How does a small protein grip a surface that is partly greasy and partly charged? This site on ribonuclease M5 combines an exposed loop, hydrophobic side chains, and a helix studded with arginine and lysine. A binder must compete with water for every polar group it covers.

The target sequence: MIKEVIVVEGKNDIAAVRRAVDAECLATGGFGLSPYTLEQIKHAYEKRGIIILTDPDSAGERIRRYLSKRFPDAKHAFIPKEDASDEREVGIEVASAPVIRSALETLRSEELQIEPRFIWADMTRAGLHGGADSAARRAKLGRILGVGYANAKTFFRRLNTYGVTREEFNAAQEKL

The starting minibinder, 64 residues long: MEITLEMIKDFLKIFDLSEEQKELYLELFEEYEEKNGNPEYDEDEIEDFLDDFTIIFFDKLIAQ

All structures and binding effects here are computed, not measured.

At the start, binder I14, F15 and D16, at the end of helix 1 and in the following loop, lie against target L33. The binder's helix 3 presents acidic residues to target R65, K69 and R70, and hydrophobic ones to target P35, L38 and Y66. Each trial alters the parent, the best design so far.

## Trial 1: F15H/L61H

Does F15H/L61H make the association less stable? Yes, it is predicted to be less stable. Binder F15 rests against target L33 and Y66, while L61, in helix 3, only grazes target P35. The variant cannot be placed reliably, but polar histidine probably suits F15's greasy surroundings poorly.

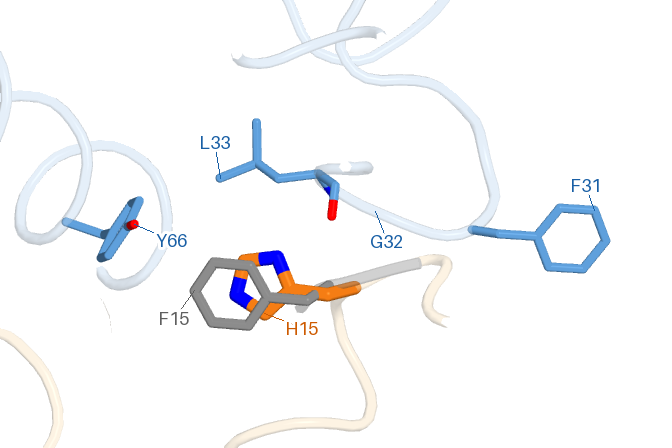
F15H overlaid on the parent's pose near target L33 and Y66, with the old side chain gray, the new orange and target residues blue. These views use one predicted model apiece and draw its polar contacts as dashes; some don't hold up in repeat predictions, and the text doesn't count them.

## Trial 2: I14Q/L17Y

Does I14Q/L17Y weaken or strengthen the association? It weakens it, in the prediction. Binder I14 nestles against target R62 and I63, and loop residue L17 brushes target P35. With no dependable structure, either glutamine's polarity or tyrosine's bulk could be responsible.

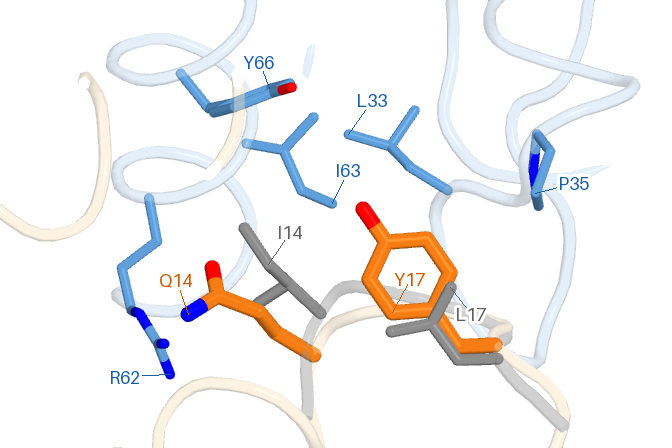
I14Q/L17Y overlaid on the parent's pose near target P35, R62 and I63.

## Trial 3: F58M

Does F58M make this a better binder? Yes, a far better one by prediction, and it becomes the parent. Methionine keeps this helix 3 position against target P35 and L38. Meanwhile, binder L61 now settles onto P35, and binder I62 onto both. A flexible chain replacing a rigid ring plausibly lets the helix end sit closer.

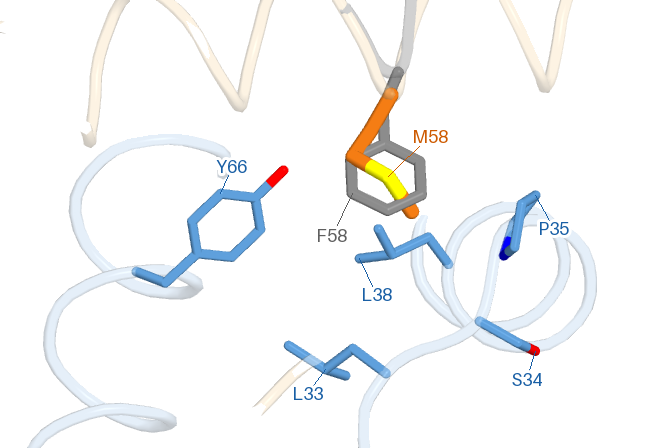
F58M beside target P35 and L38.

## Trial 4: D10N/M58F

Where does D10N/M58F stand relative to the parent? Far behind in predicted binding, with no trustworthy pose. Binder D10, in helix 1, has a backbone hydrogen bond with target R62, and asparagine removes a negative charge near that arginine. Undoing the helpful methionine, however, could explain the loss alone.

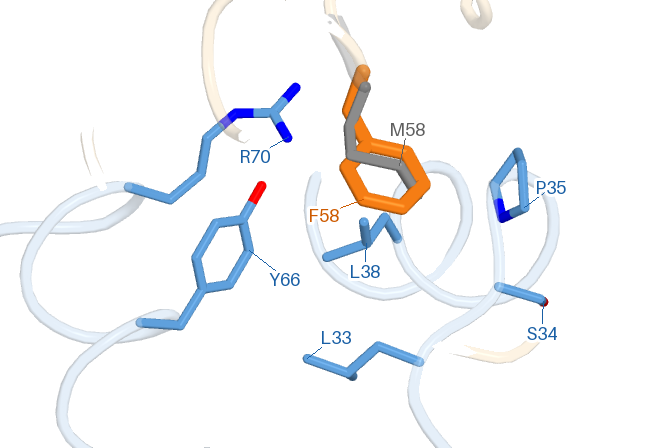
M58F beside target P35 and L38.

## Trial 5: K13D/L17S

Does K13D/L17S leave binding better or worse? Far worse, as modelled, and the placement is uncertain. Binder K13, in helix 1, only skims target F31 and R62, whereas L17 leans on target P35 in this parent. Serine may forfeit that hydrophobic contact, though the charge reversal could also matter.

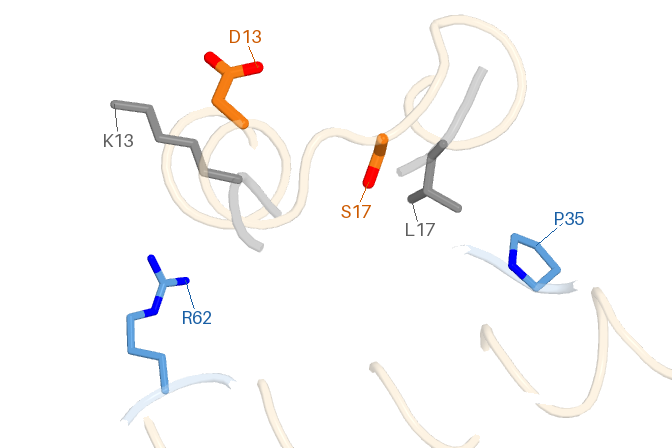
K13D/L17S overlaid on the parent's pose near target P35 and R62.

## Trial 6: I14G/E47L

Say we introduce I14G/E47L: gain, loss, or no real change? A large predicted loss. Glycine keeps the backbone hydrogen bond to target L33 but has no side chain to cover target R62 and I63. In helix 3, L47 gives up the salt bridge to target R65, and binder D10 also loses its hydrogen bond. This trial cannot apportion the damage.

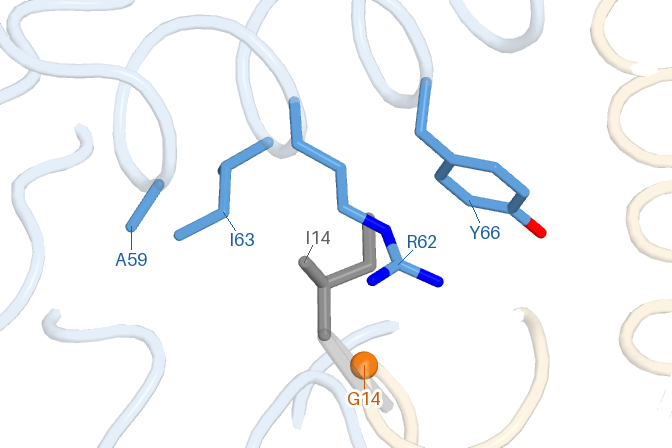
I14G beside target R62 and I63.

## Trial 7: F11V/D16Y

Does F11V/D16Y destabilize the association? Yes, greatly, by computation. Binder Y16 retains aspartate's contacts with the target loop, but V11, in helix 1, loses a backbone hydrogen bond with target R62. Binder L17 and T54 also release target P35 and Y66, respectively, suggesting a wider shift.

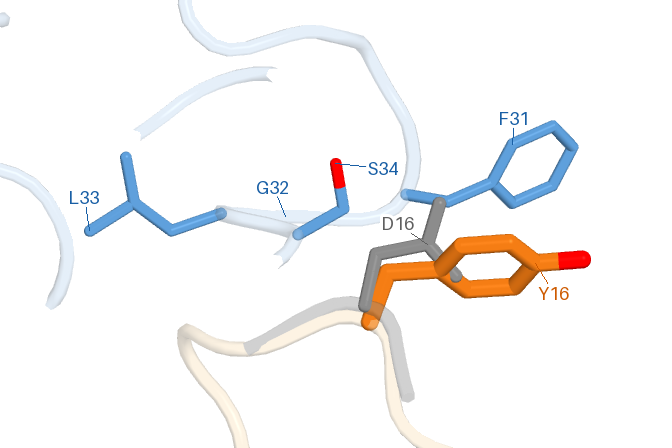
D16Y beside target F31, G32, L33 and S34.

## Trial 8: L17W

Does L17W strengthen or weaken the association? It sharply weakens the modelled association. Leucine lies against target P35, and the much larger tryptophan probably cannot fit there, although no reliable structure confirms this.

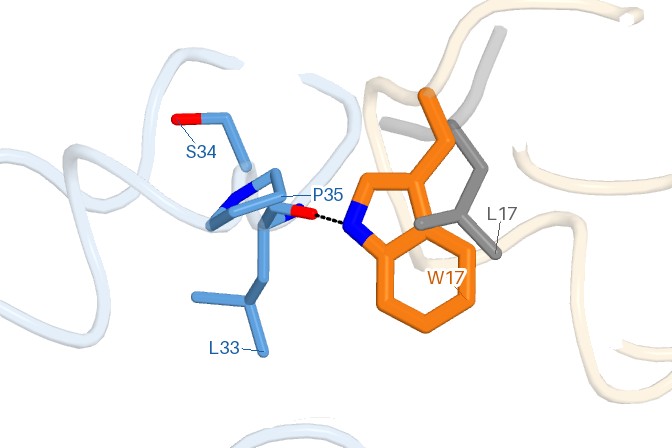
L17W beside target L33, S34 and P35.

## Trial 9: D16G

Does D16G improve the binder? No, predicted binding is about the same, so the parent stays. Glycine surrenders packing against target F31, G32 and S34, but adds a backbone hydrogen bond to F31 alongside the one to target L33. The two effects may cancel.

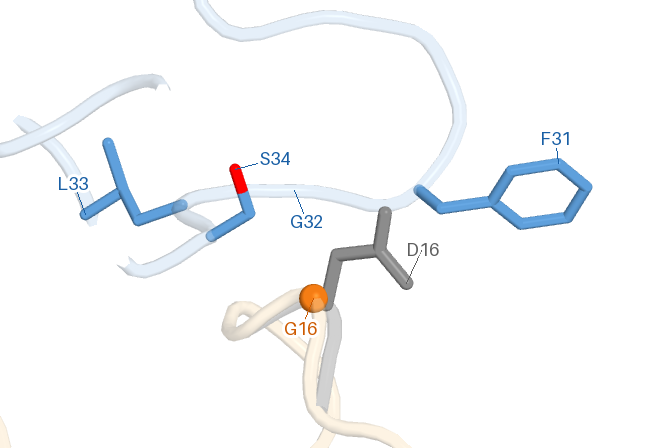
D16G beside target F31, G32, L33 and S34.

## Trial 10: F15V/D52Q

Where does F15V/D52Q stand against the parent? Far behind in computed binding, with no convincing pose. Valine removes the ring that meets target L33 and Y66, while glutamine neutralizes a helix 3 partner of target K69. Either could be costly.

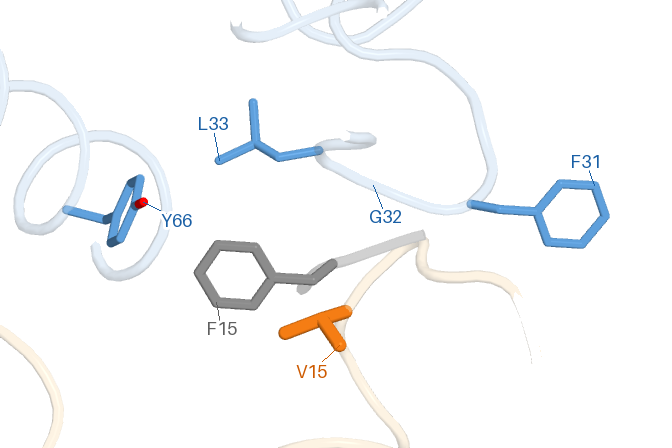
F15V overlaid on the parent's pose near target L33 and Y66.

## Trial 11: M58W/I62R

Is binding better or worse with M58W/I62R? Much worse, the prediction says. Binder M58 and I62 cover target P35 and L38, with I62 also reaching target E39. Arginine might pair with that glutamate, but no credible pose emerges. Bulk and charge probably suit this hydrophobic patch poorly.

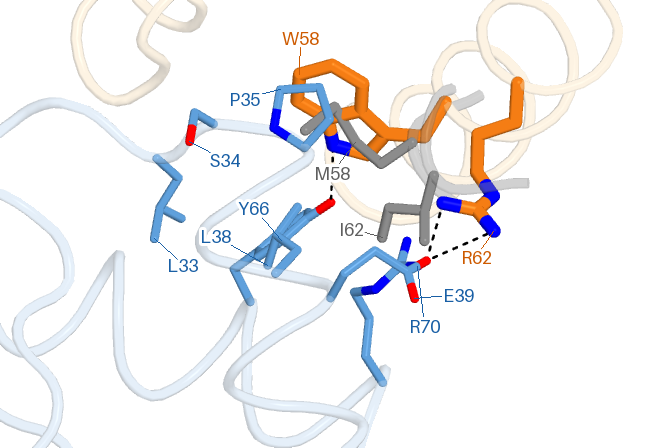
M58W/I62R beside target P35, L38 and E39.

## Trial 12: I14V/D59W

Suppose we make I14V/D59W: gain, loss, or neither? A large computed loss. Valine shortens the side chain facing target R62 and I63, and tryptophan removes the helix 3 carboxylate paired with target R70. The variant's placement is unresolved, as is each change's share.

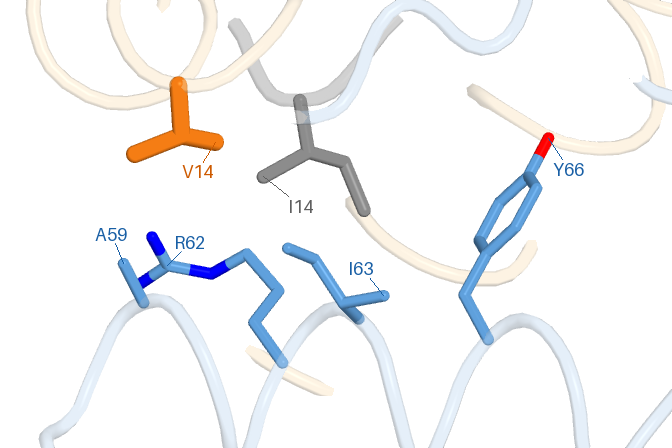
I14V beside target R62 and I63.

## Trial 13: D16E/M58F

Does D16E/M58F make the association less stable? Yes, far less, as predicted. Binder E16 keeps most of aspartate's contacts, and F58 still meets target P35 and L38. Yet binder I62 loses both, and L17 loses P35. This partly reverses trial 3, suggesting again that the ring holds its neighbours away.

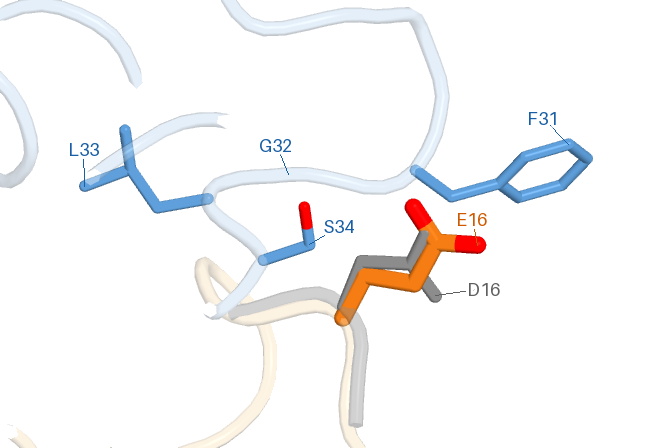
D16E beside target F31, L33 and S34.

## Trial 14: F11Y/D16G

Does F11Y/D16G weaken or strengthen the association? It strengthens the predicted association, and both changes carry forward. Binder G16 bonds to the backbone of target F31 and L33, while Y11 trades its hydrogen bond for light contact with target R62, R65 and Y66. Binder I14 gains target A59, though L17 leaves target P35. Since D16G alone is neutral, tyrosine appears to help, by itself or together with glycine.

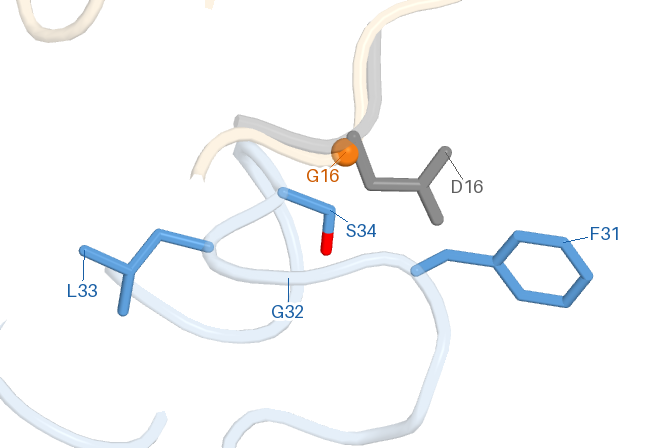
D16G beside target F31, G32, L33 and S34.

## Trial 15: Y11V/G16M

Does Y11V/G16M make a better binder? No, a far worse one by prediction. Methionine lies against target F31 and S34 but drops the backbone bond to F31. Binder D10 loses its hydrogen bond, and I14 and M58 release target A59 and S34, respectively. Both trials with V11 fare badly, though neither isolates it.

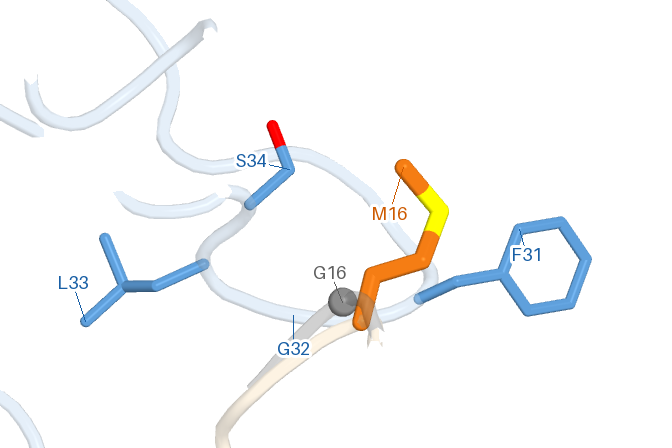
G16M beside target F31, L33 and S34.

## Trial 16: I14T/L61F

Where does I14T/L61F stand relative to the parent? Far behind in expected binding. Smaller, polar threonine keeps the backbone bond and target R62 but loses target A59 and I63. Binder F61 finds no lasting contact, and I62 leaves target L38. New packing by binder Y11 and L17 apparently cannot compensate.

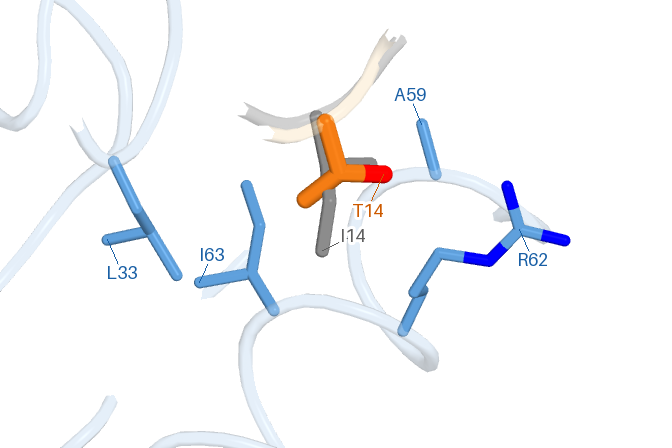
I14T beside target A59, R62 and I63.

## Trial 17: F15N

Does F15N leave binding better or worse? Far worse, by computation, with no settled pose. This change isolates binder position 15, and a small polar amide seems unable to replace the ring against target L33 and Y66.

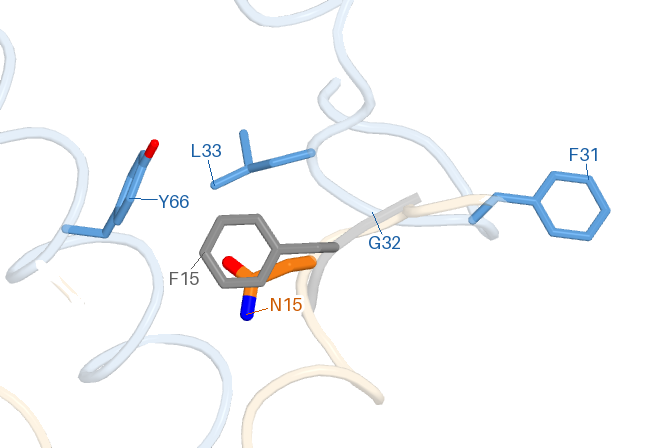
F15N overlaid on the parent's pose near target L33 and Y66.

## Trial 18: D44E/D48E

Say we try D44E/D48E: gain, loss, or no real change? No real change is predicted, and the parent stays. In helix 3, binder D44 forms salt bridges with target K153 and R157, and D48 with target K69. The longer glutamates make only glancing contact, while binder L17 regains target P35. Perhaps nearby negative charge suffices here without exact pairing.

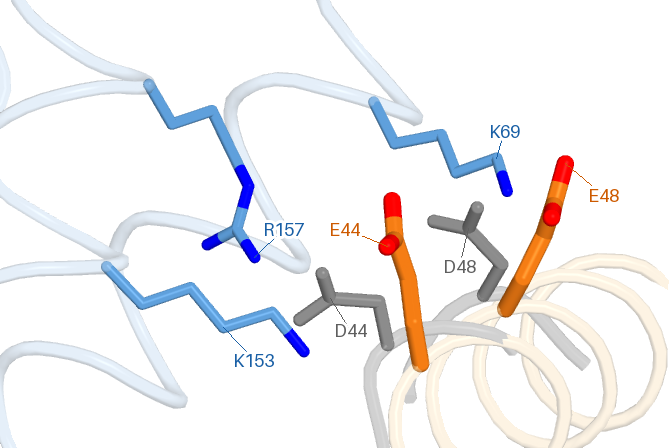
D44E/D48E beside target K69, K153 and R157.

## Trial 19: G16N/E47L

Does G16N/E47L make the association less stable? No, it is predicted to become more stable, and both changes are kept. Asparagine trades the backbone bond to target F31 for packing against F31, G32 and S34. Binder Y11 gains a backbone hydrogen bond with target R62, and L17 returns to target P35. These gains may outweigh the lost salt bridges from binder E47 to target R65 and binder D10 to target R62, and I14's departure from target A59. Neither change is isolated, but E47L's presence here points to I14G as trial 6's likelier problem.

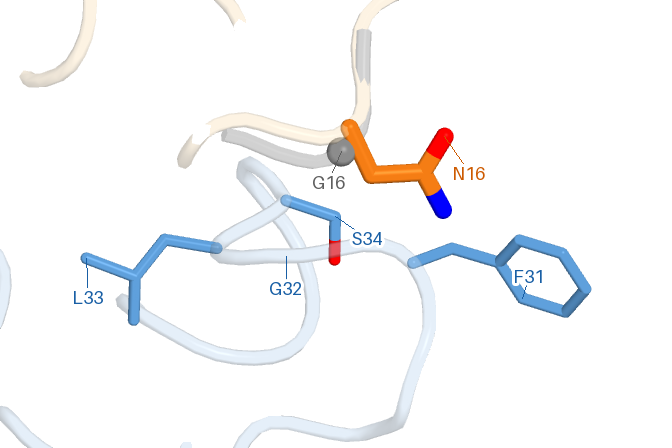
G16N beside target F31, G32, L33 and S34.

## What does this target want?

The best design overall carries F11Y/D16N/E47L/F58M and is predicted to bind far better than the start: MEITLEMIKDYLKIFNLSEEQKELYLELFEEYEEKNGNPEYDEDEILDFLDDFTIIFMDKLIAQ

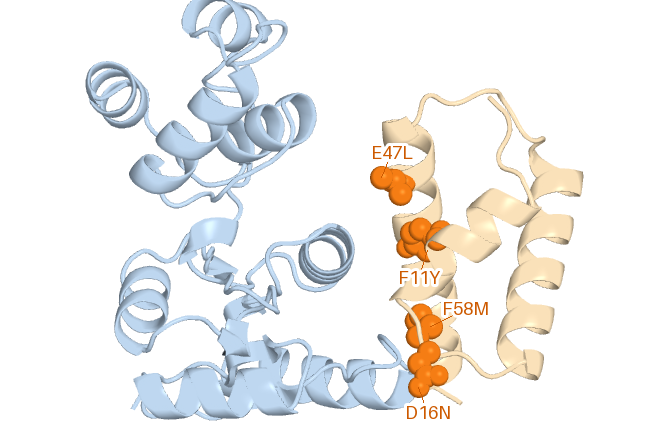
The final complex, with the target pale blue, the binder pale orange and side chains differing from the start as orange spheres.

The predictions favor a hydrophobic centre: binder I14 against target R62 and I63, and binder F15 against target L33 and Y66. Backbone hydrogen bonds from binder positions 14 and 16 hold target L33. Position 16 accepts aspartate, glycine or asparagine, position 17 prefers leucine, and position 11 does best with an aromatic ring.

Along binder helix 3, they favor flexible M58, with L61 and I62, over the target's P35 and L38 patch, and retain T54 and I55 on target Y66. Acidic side chains at binder positions 44, 48, 51, 52 and 59 face target R65, K69, R70 and K153, although not every salt bridge appears necessary.

They argue most clearly against asparagine at binder position 15, tryptophan at 17 and phenylalanine at 58. Paired changes also warn, less conclusively, against smaller or polar residues at 14 and valine at 11.